The surface this nanobody covers is a patch of helices and loops on a bacterial SnoaL-like domain-containing protein, mixing nonpolar side chains, exposed backbone and charged groups. All structures and changes in binding described here are computed, and none is measured.

Target sequence: MYHFIVKQRVKTIFERLNRGDFEFILRQFSPAAEHWFSGQHALSGVRRKPELRDKWYQRLAAVFPGLQFEVQKIVVSGWPWRTFVAVEWKDRVFDIKGIELTPNQGMFMLTLSWGRAVEFHVYCDTQGLAQNLEVIAGQGLAQAALPAISEAHG

Starting nanobody sequence: DVQLVESGGGLVQAGGSLRLSCAASGFTSNSIMSYWGRQAPGKGREWVSGIEDDGDSTAYASSVKGRFTISRDNAKNTLYLQMNNLKPEDTALYYCVKLGLRTDSGGIYKGRIQYWGQGTQVTVSS

This is the structural model for those sequences.
Amino acid sequence: MYHFIVKQRVKTIFERLNRGDFEFILRQFSPAAEHWFSGQHALSGVRRKPELRDKWYQRLAAVFPGLQFEVQKIVVSGWPWRTFVAVEWKDRVFDIKGIELTPNQGMFMLTLSWGRAVEFHVYCDTQGLAQNLEVIAGQGLAQAALPAISEAHG
Amino acid sequence: DVQLVESGGGLVQAGGSLRLSCAASGFTSNSIMSYWGRQAPGKGREWVSGIEDDGDSTAYASSVKGRFTISRDNAKNTLYLQMNNLKPEDTALYYCVKLGLRTDSGGIYKGRIQYWGQGTQVTVSS
């Protein structure tokens, strides 16, 4: 019952993400949540909810408008006070002219506590992502070449 | 209406310097980044340097890094590009761009919007 409810909630989150409804996504996070994205590129690094709201999702929307995720698998483990969720996905990404770029695939790793995300880690083919960001930057969108929005690691 | 007006271009010897300005007016709160691009004769447009509108993060194309410096004066709503050690290959029409995000009334992102200036010519002679 509980794990099925979590899976349905994850599907809803992806539907909203695919629509660009980032405020809905942000409401799923606790105030202290950690967001981490693998690699060394404009979307990489670690940040908290204020930077995620005020900078990171704006950058995502600027560099990859129309980004679409397709969920492949959802694995849920644990209890309401500590739930682990792994989501395998494939994406579709487009350049500044609307021409499809090399698709990526990866994993979202979520830790939930009492229905709120406290950790959200993104794993993907970071070489492929960095190459797509280089294409976007080469087409004149300097946002794709900015330094990561990242805290200094403690 | 959003307007971007560039100035400061001209003819300069190789090794010289120029400072470009971009005066902006009519902006709404949807702008998130400003940048300089250029277009050489017979070539496509390329980005040169960018700066976030509400932060200090900057980026430079590899061909200009270490020679060009982007900055802004928020009180004057003006973007600058200091160009040093100019080379003949820097010859181009230089234009400023402001990037914004389009959202609907529910806050859902619908795309990006770009505002363009008309450009100012920079010609570098040997």
């Amino acid at each position: 019952m509980y794990h099925f409810i979590v899976k349905q909630r994850v599907k809803t989150i992806f539907e909203r993400l695919n629509r660009g409804d980032f405020e809905f996504i942000l409401r799923q996070f606790s105030p202290a949540a950690e967001h981490w994205f693998s690699g060394q590129h404009a979307l990489s690094g670690v940040r908290r909810k204020p930077e995620l709201r005020d900078k990171w999702y704006q950058r995502l929307a600027a560099v990859f408008p129309g980004l679409q995720f397709e969920v492949q698998k959802i694995v849920v483990s644990g209890w309401p006070w500590r739930t682990f969720v792994a989501v395998e996905w494939k994406d579709r990404v487009f350049d500044i002219k609307g021409i499809e770029l090399t698709p990526n695939q990866g994993m979202f790793m979520l830790t939930l506590s009492w229905g709120r995300a406290v950790e959200f880690h993104v794993y993907c083919d970071t070489q492929g992502l960095a190459q797509n960001l280089e294409v976007i930057a080469g087409q004149g969108l300097a946002q794709a070449a900015l330094p990561a929005i990242s805290e200094a690691h403690g | 209406d959003v307007q971007l007006v560039e100035s400061g271009g001209g003819l300069v010897q190789a090794g010289g310097s120029l400072r470009l300005s971009c005066a902006a007016s009519g902006f709404t709160s949807n702008s998130i980044m400003s940048y300089w691009g250029r277009q050489a004769p017979g070539k496509g447009r390329e980005w040169v340097s960018g700066i976030e509108d509400d932060g200090d993060s900057t980026a430079y194309a590899s061909s200009v890094k270490g020679r060009f410096t982007i900055s802004r004066d928020n009180a004057k709503n003006t973007l600058y590009l200091q160009m040093n050690n100019l080379k003949p290959e820097d010859t181009a029409l230089y234009y400023c761009v402001k990037l914004g995000l389009r959202t609907d009334s529910g806050g859902i992102y619908k795309g990006r919007i770009q505002y363009w200036g008309q450009g100012t010519q920079v010609t570098v002679s040997s």

Residues are numbered sequentially along each chain, without an antibody numbering scheme. Every swap is in the binder, whose variable loops are CDR1, CDR2 and CDR3. Each mutant is made from the best design so far and compared with it.

## Mutant 1: positions 32 and 55

Would you be able to tell me whether p.Ile32Asp/p.Gly55Asp damages the interface?

Result: Yes, predicted binding likely suffers, and both swaps are dropped. Ile32 in CDR1 grazes the target's Gln58, Ala62 and Gln143, while Gly55 in CDR2 brushes the target's Lys55. An aspartate near lysine looks attractive, but carboxylates are costly to shield from water. The mutant has no reliable modelled position on the target, so neither swap can be singled out.

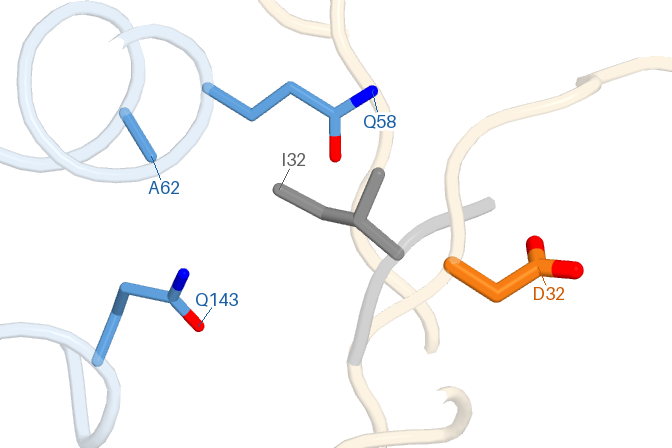
The p.Ile32Asp swap, overlaid on the earlier pose near target Gln58, Ala62 and Gln143, with the old side chain gray, the new one orange and target residues blue. Throughout, dashed lines are the polar contacts of just the one model drawn; only those that persist from model to model count as bonds in the text.

## Mutant 2: positions 32 and 112

Would you expect p.Ile32Phe/p.Arg112Lys to destabilise the complex?

Result: Yes, the modelled complex is likely destabilised, so neither swap stays. Arg112 in CDR3 hydrogen-bonds to the backbone of target Ala62 and lies against Pro65, Ile96 and Leu141. Lysine keeps the charge but lacks arginine's flat, hydrogen-bonding tip, and phenylalanine adds bulk at 32. Either could matter; the new arrangement is too uncertain to say.

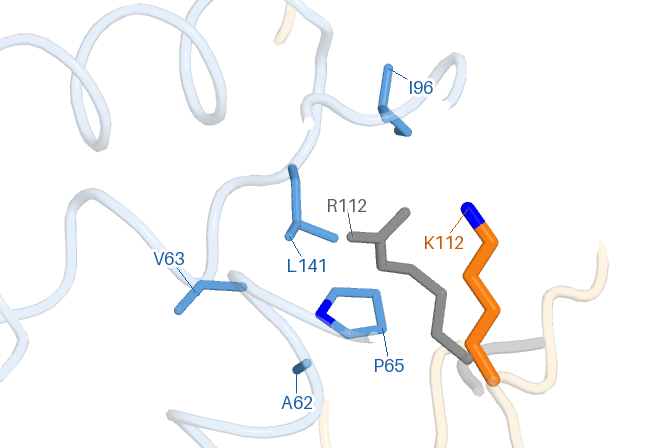
The p.Arg112Lys swap, overlaid on the earlier pose near target Ala62, Pro65, Ile96 and Leu141.

## Mutant 3: positions 99 and 101

Does the p.Leu99Phe/p.Leu101Val variant hold on to the target more tightly?

Result: Seemingly not; its predicted grip loosens, and both CDR3 leucines remain. Leu99 meets target Leu141, and Leu101 rests against Gln58, Ala61 and Ala62. The replacements are still nonpolar, but one is bulkier and the other shorter. Shape may be the issue, although no dependable pose emerges to confirm it.

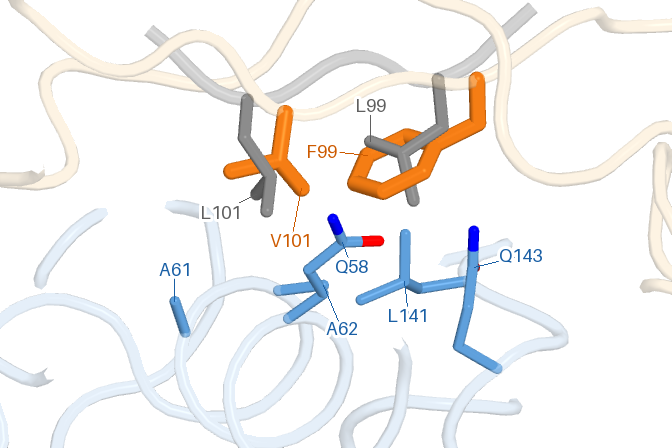
The p.Leu99Phe/p.Leu101Val swaps near target Gln58, Ala61, Ala62 and Leu141.

## Mutant 4: position 108

Would p.Ile108Leu likely compromise the binder's hold?

Result: Yes, the computed hold likely weakens, and isoleucine stays. Ile108 in CDR3 sits against the target's loop at Gly20 and Asp21. Leucine is the same size but branches farther from the backbone. The mutant cannot be placed with confidence, which suggests that branching matters to the fit or to CDR3's shape.

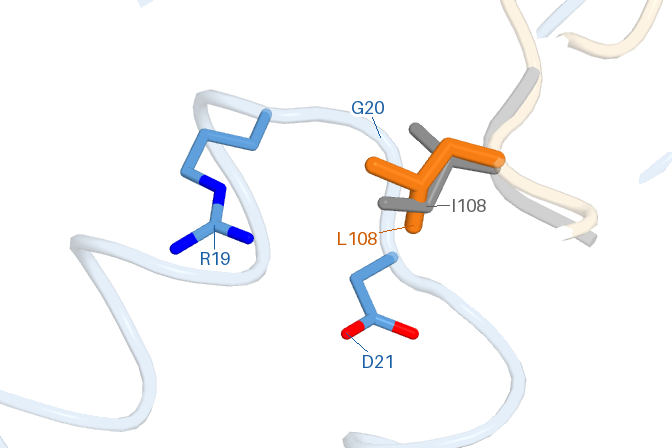
The p.Ile108Leu swap beside target Arg19, Gly20 and Asp21.

## Mutant 5: position 50

Can you tell me whether p.Gly50Phe damages the interface?

Result: Yes, binding is expected to suffer, and the swap is discarded. Gly50 in CDR2 makes only glancing contact with target Ala142. Glycine has no side chain, and there may be no room here for a ring. Crowding remains an inference, since the mutant's placement is unresolved.

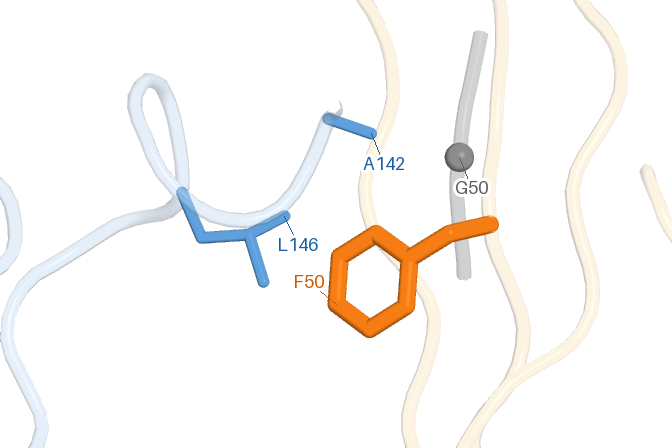
The p.Gly50Phe swap near target Ala142 and Leu146.

## Mutant 6: positions 35 and 109

Would you expect p.Tyr35Leu/p.Tyr109Leu to destabilise the complex?

Result: Yes, the predicted complex is likely less stable, so both tyrosines stay. Tyr35 in CDR1 hydrogen-bonds to the backbone of target Gly140 and touches Ala142. Tyr109 in CDR3 forms a backbone-to-backbone hydrogen bond with target Gly20 and leans on Phe22 and Ala61. Leucine could keep that backbone bond but offers no aromatic face. Without a trustworthy pose, the loss cannot be assigned to either swap.

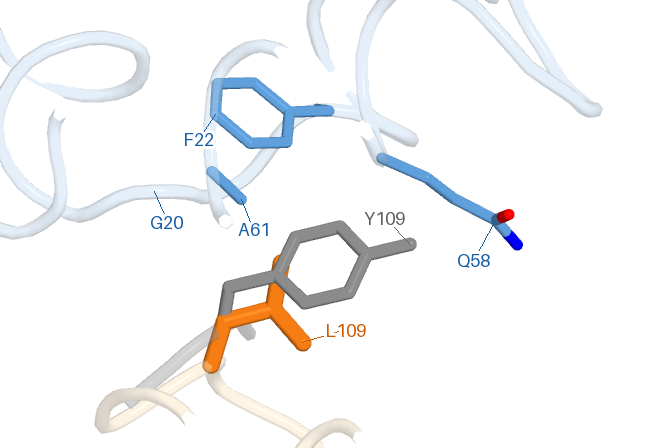
The p.Tyr109Leu swap, overlaid on the earlier pose near target Gly20, Phe22 and Ala61.

## Mutant 7: position 35

Does the p.Tyr35His variant grip the target more tightly?

Result: Seemingly not; its modelled grip loosens, and histidine is not kept. It retains a ring but is shorter and more polar than tyrosine, which may suit the largely nonpolar stretch around target Gly140 and Ala142 poorly. Its own contacts cannot be reliably determined.

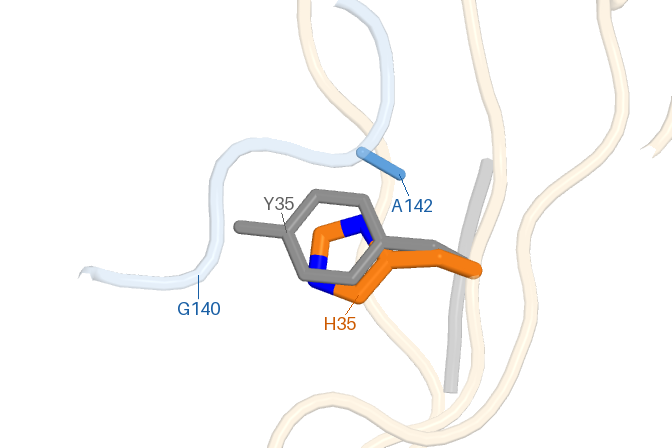
The p.Tyr35His swap beside target Gly140 and Ala142.

## Mutant 8: positions 32 and 109

Would p.Ile32Arg/p.Tyr109Trp likely compromise the binder's hold?

Result: Yes, the predicted hold is likely compromised, and both swaps are set aside. Arginine brings a long, charged chain where Ile32 only skims the target. Tryptophan enlarges the ring that meets target Phe22 and Ala61. Either might fit badly, but the mutant finds no convincing pose to show which.

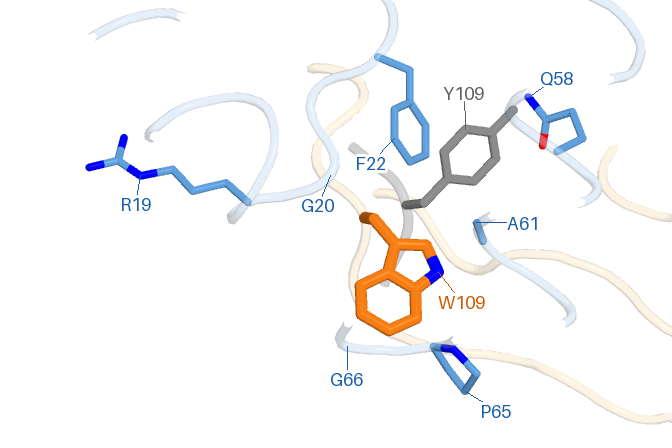
The p.Tyr109Trp swap near target Gly20, Phe22, Ala61 and Pro65.

## Mutant 9: positions 57 and 111

Would you be able to tell me whether p.Ser57Asn/p.Gly111Ala harms the interface?

Result: Yes, computed binding likely suffers, so neither is retained. Ser57 in CDR2 lightly touches target Leu146 and Pro147, as Gly111 in CDR3 does Pro65. Both swaps add size, and losing glycine restricts the backbone. Such faint contacts do not explain the outcome, and the new pose is uncertain.

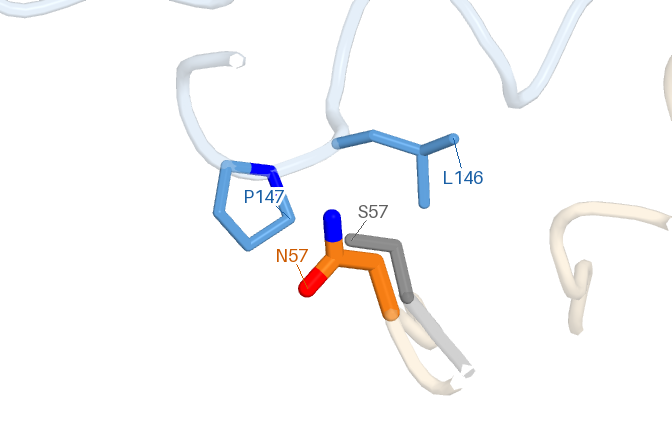
The p.Ser57Asn swap near target Leu146 and Pro147.

## Mutant 10: positions 101 and 108

Would you expect p.Leu101Phe/p.Ile108Leu to destabilise the complex?

Result: Yes, it is likely destabilised in the prediction, and the pair is dropped. Phenylalanine puts a rigid ring where Leu101 fits against target Gln58, Ala61 and Ala62. The mutant's position is doubtful, and since p.Ile108Leu is already unfavorable alone, little can be concluded about the ring.

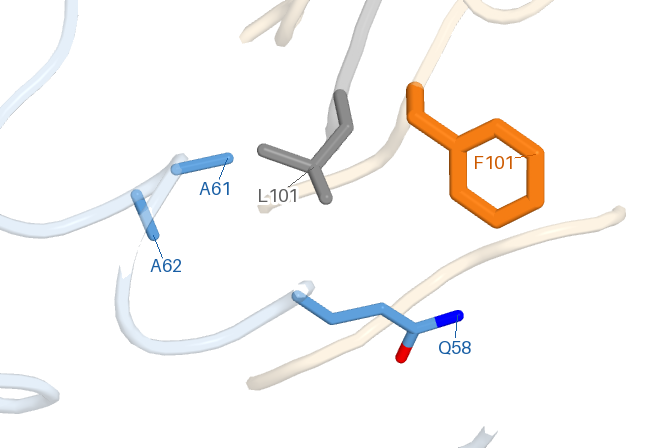
The p.Leu101Phe swap, overlaid on the earlier pose near target Gln58, Ala61 and Ala62.

## Mutant 11: positions 103 and 114

Does the p.Thr103Ile/p.Gln114Phe variant hold on more tightly?

Result: Seemingly yes, by prediction, and it becomes the best design so far. In CDR3, Gln114 only brushes target Ile96 and Leu141, whereas Phe114 settles against Leu141. The binder's Arg112 also gains close contact with target Ala62. Covering a leucine with a nonpolar ring plausibly helps. Position 103 makes no lasting target contact with either side chain, but an indirect contribution cannot be excluded.

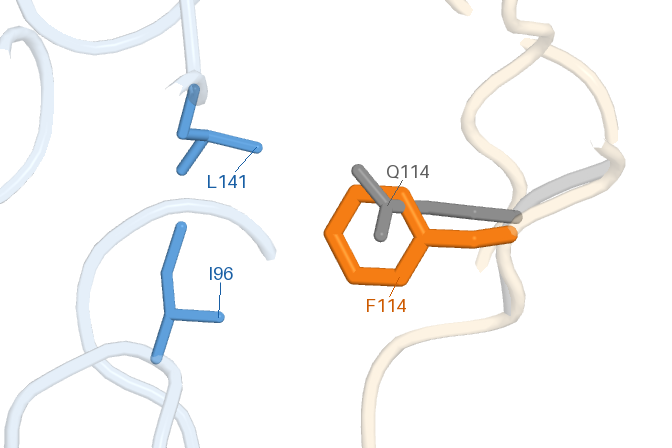
The p.Gln114Phe swap beside target Ile96 and Leu141.

## Mutant 12: positions 52 and 101

Would p.Glu52Arg/p.Leu101Glu likely compromise the binder's hold?

Result: Yes, the predicted hold is much weaker, and both swaps are rejected. Glu52 in CDR2 forms salt bridges with target Lys55 and Arg59 and touches Leu146. Arginine would face those positive charges with another, while Glu101 would put a charge against target Ala61 and Ala62. Both are plausible penalties, though they arrive together and no credible pose results.

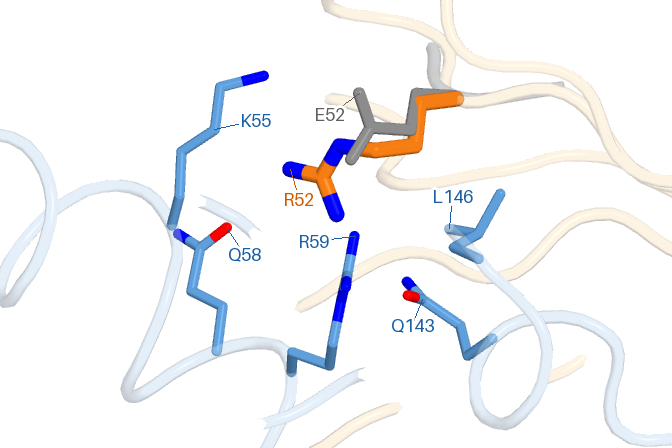
The p.Glu52Arg swap, overlaid on the earlier pose near target Lys55, Arg59 and Leu146.

## Mutant 13: position 56

Can you tell me whether p.Asp56Ser damages the interface?

Result: No, it likely benefits predicted binding, and it joins the best design so far. Asp56 in CDR2 has no persistent target contact, whereas Ser56 hydrogen-bonds to target Lys55. The swap stands alone, so the gain is its own. A small, well-placed hydroxyl apparently serves better than a negative charge with no steady partner.

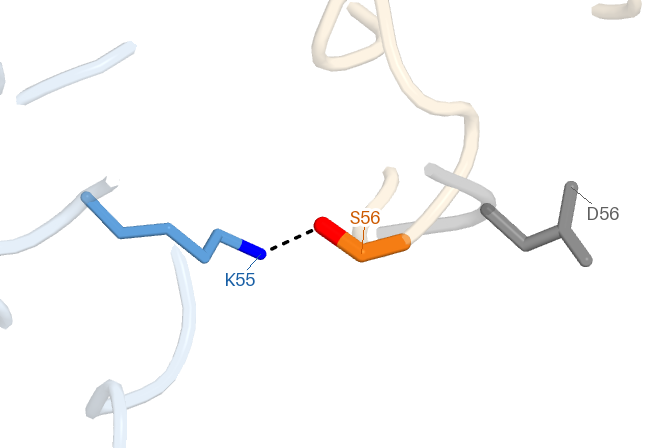
The p.Asp56Ser swap beside target Lys55.

## Mutant 14: positions 33 and 35

Would you expect p.Met33Phe/p.Tyr35Ile to destabilise the complex?

Result: No, the modelled complex is likely stabilised, and both CDR1 swaps are carried forward. Phe33 meets the same target residues as methionine: Ala142, Gln143 and Leu146. Ile35 gives up tyrosine's hydrogen bond to target Gly140 and nestles against Leu141. Two starting contacts also return: the hydrogen bond from framework Trp47 to the backbone of target Ala137, and binder Ala59 against target Ala145. Better nonpolar packing may outweigh the lost bond, though neither swap can claim the credit alone.

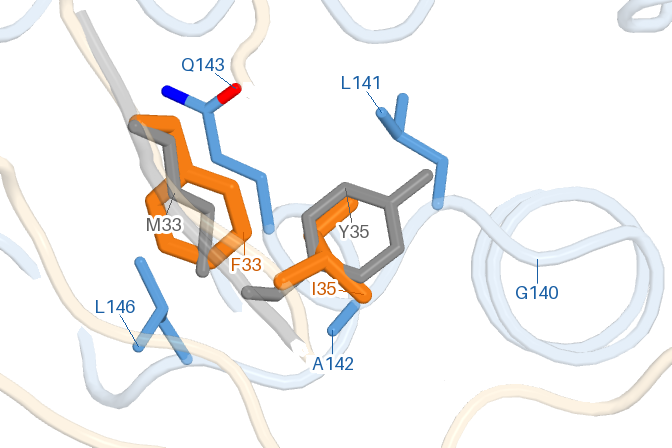
The p.Met33Phe/p.Tyr35Ile swaps near target Gly140, Leu141, Ala142, Gln143 and Leu146.

## Mutant 15: positions 57 and 112

Does the p.Ser57Pro/p.Arg112Tyr variant hold on more tightly?

Result: Seemingly not; its computed grip loosens, and neither swap is kept. The binder adopts a different pose. Pro57 meets target Trp79 instead of Leu146 and Pro147. Tyr112 lies against target Ile5 and Arg9, hydrogen-bonding to the latter, in place of arginine's contacts with Ala62, Pro65 and Ile96. The new contacts apparently do not compensate, and either swap could drive the move.

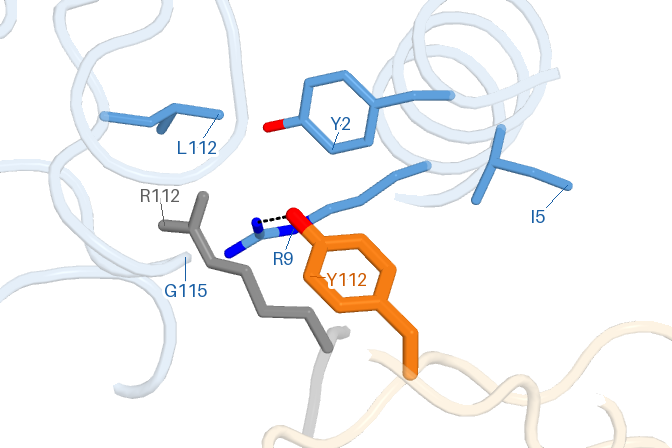
The p.Arg112Tyr swap near target Tyr2, Ile5 and Arg9, with the old binder overlaid on the new pose.

## What does this target want from a binder?

The best design overall is mutant 14, carrying p.Met33Phe/p.Tyr35Ile/p.Asp56Ser/p.Thr103Ile/p.Gln114Phe. Its predicted binding is far better than the starting design's, with moderate confidence in the modelled interface.

Final sequence: DVQLVESGGGLVQAGGSLRLSCAASGFTSNSIFSIWGRQAPGKGREWVSGIEDDGSSTAYASSVKGRFTISRDNAKNTLYLQMNNLKPEDTALYYCVKLGLRIDSGGIYKGRIFYWGQGTQVTVSS

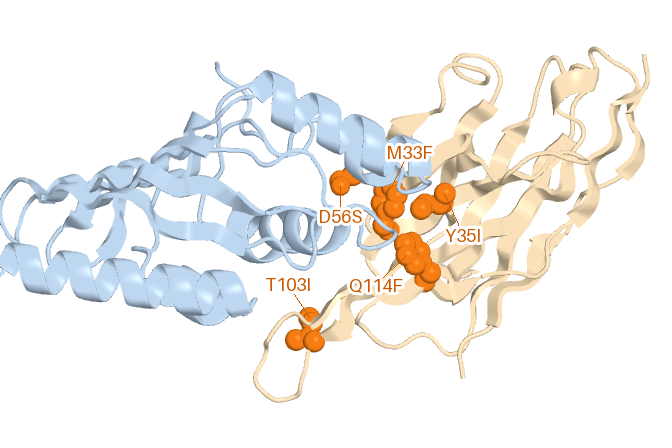
The whole final complex, with the target pale blue, the binder pale orange and side chains that differ from the start as orange spheres.

The predictions favor nonpolar cover for the target's stretch from Leu141 to Leu146. Binder Ile35, Leu99 and Phe114 gather around Leu141, while Phe33, Trp47 and Ala59 cover the residues beyond it, with Trp47 also bonding to the Ala137 backbone. The target's Lys55 and Arg59 suit acidic or small polar partners: Glu52 bridges both, Asp54 forms a salt bridge with Lys55, and Ser56 hydrogen-bonds to it.

In CDR3, the predictions favor keeping Leu101 against target Ala61 and Ala62, branched Ile108 at Gly20 and Asp21, aromatic Tyr109 at Phe22, and Arg112 bonded to the Ala62 backbone. Of these, only position 108 is tested alone.

They argue against a bulky ring at binder position 50, histidine at 35, leucine at 108 and, most strongly, a positive charge at 52 combined with a negative one at 101.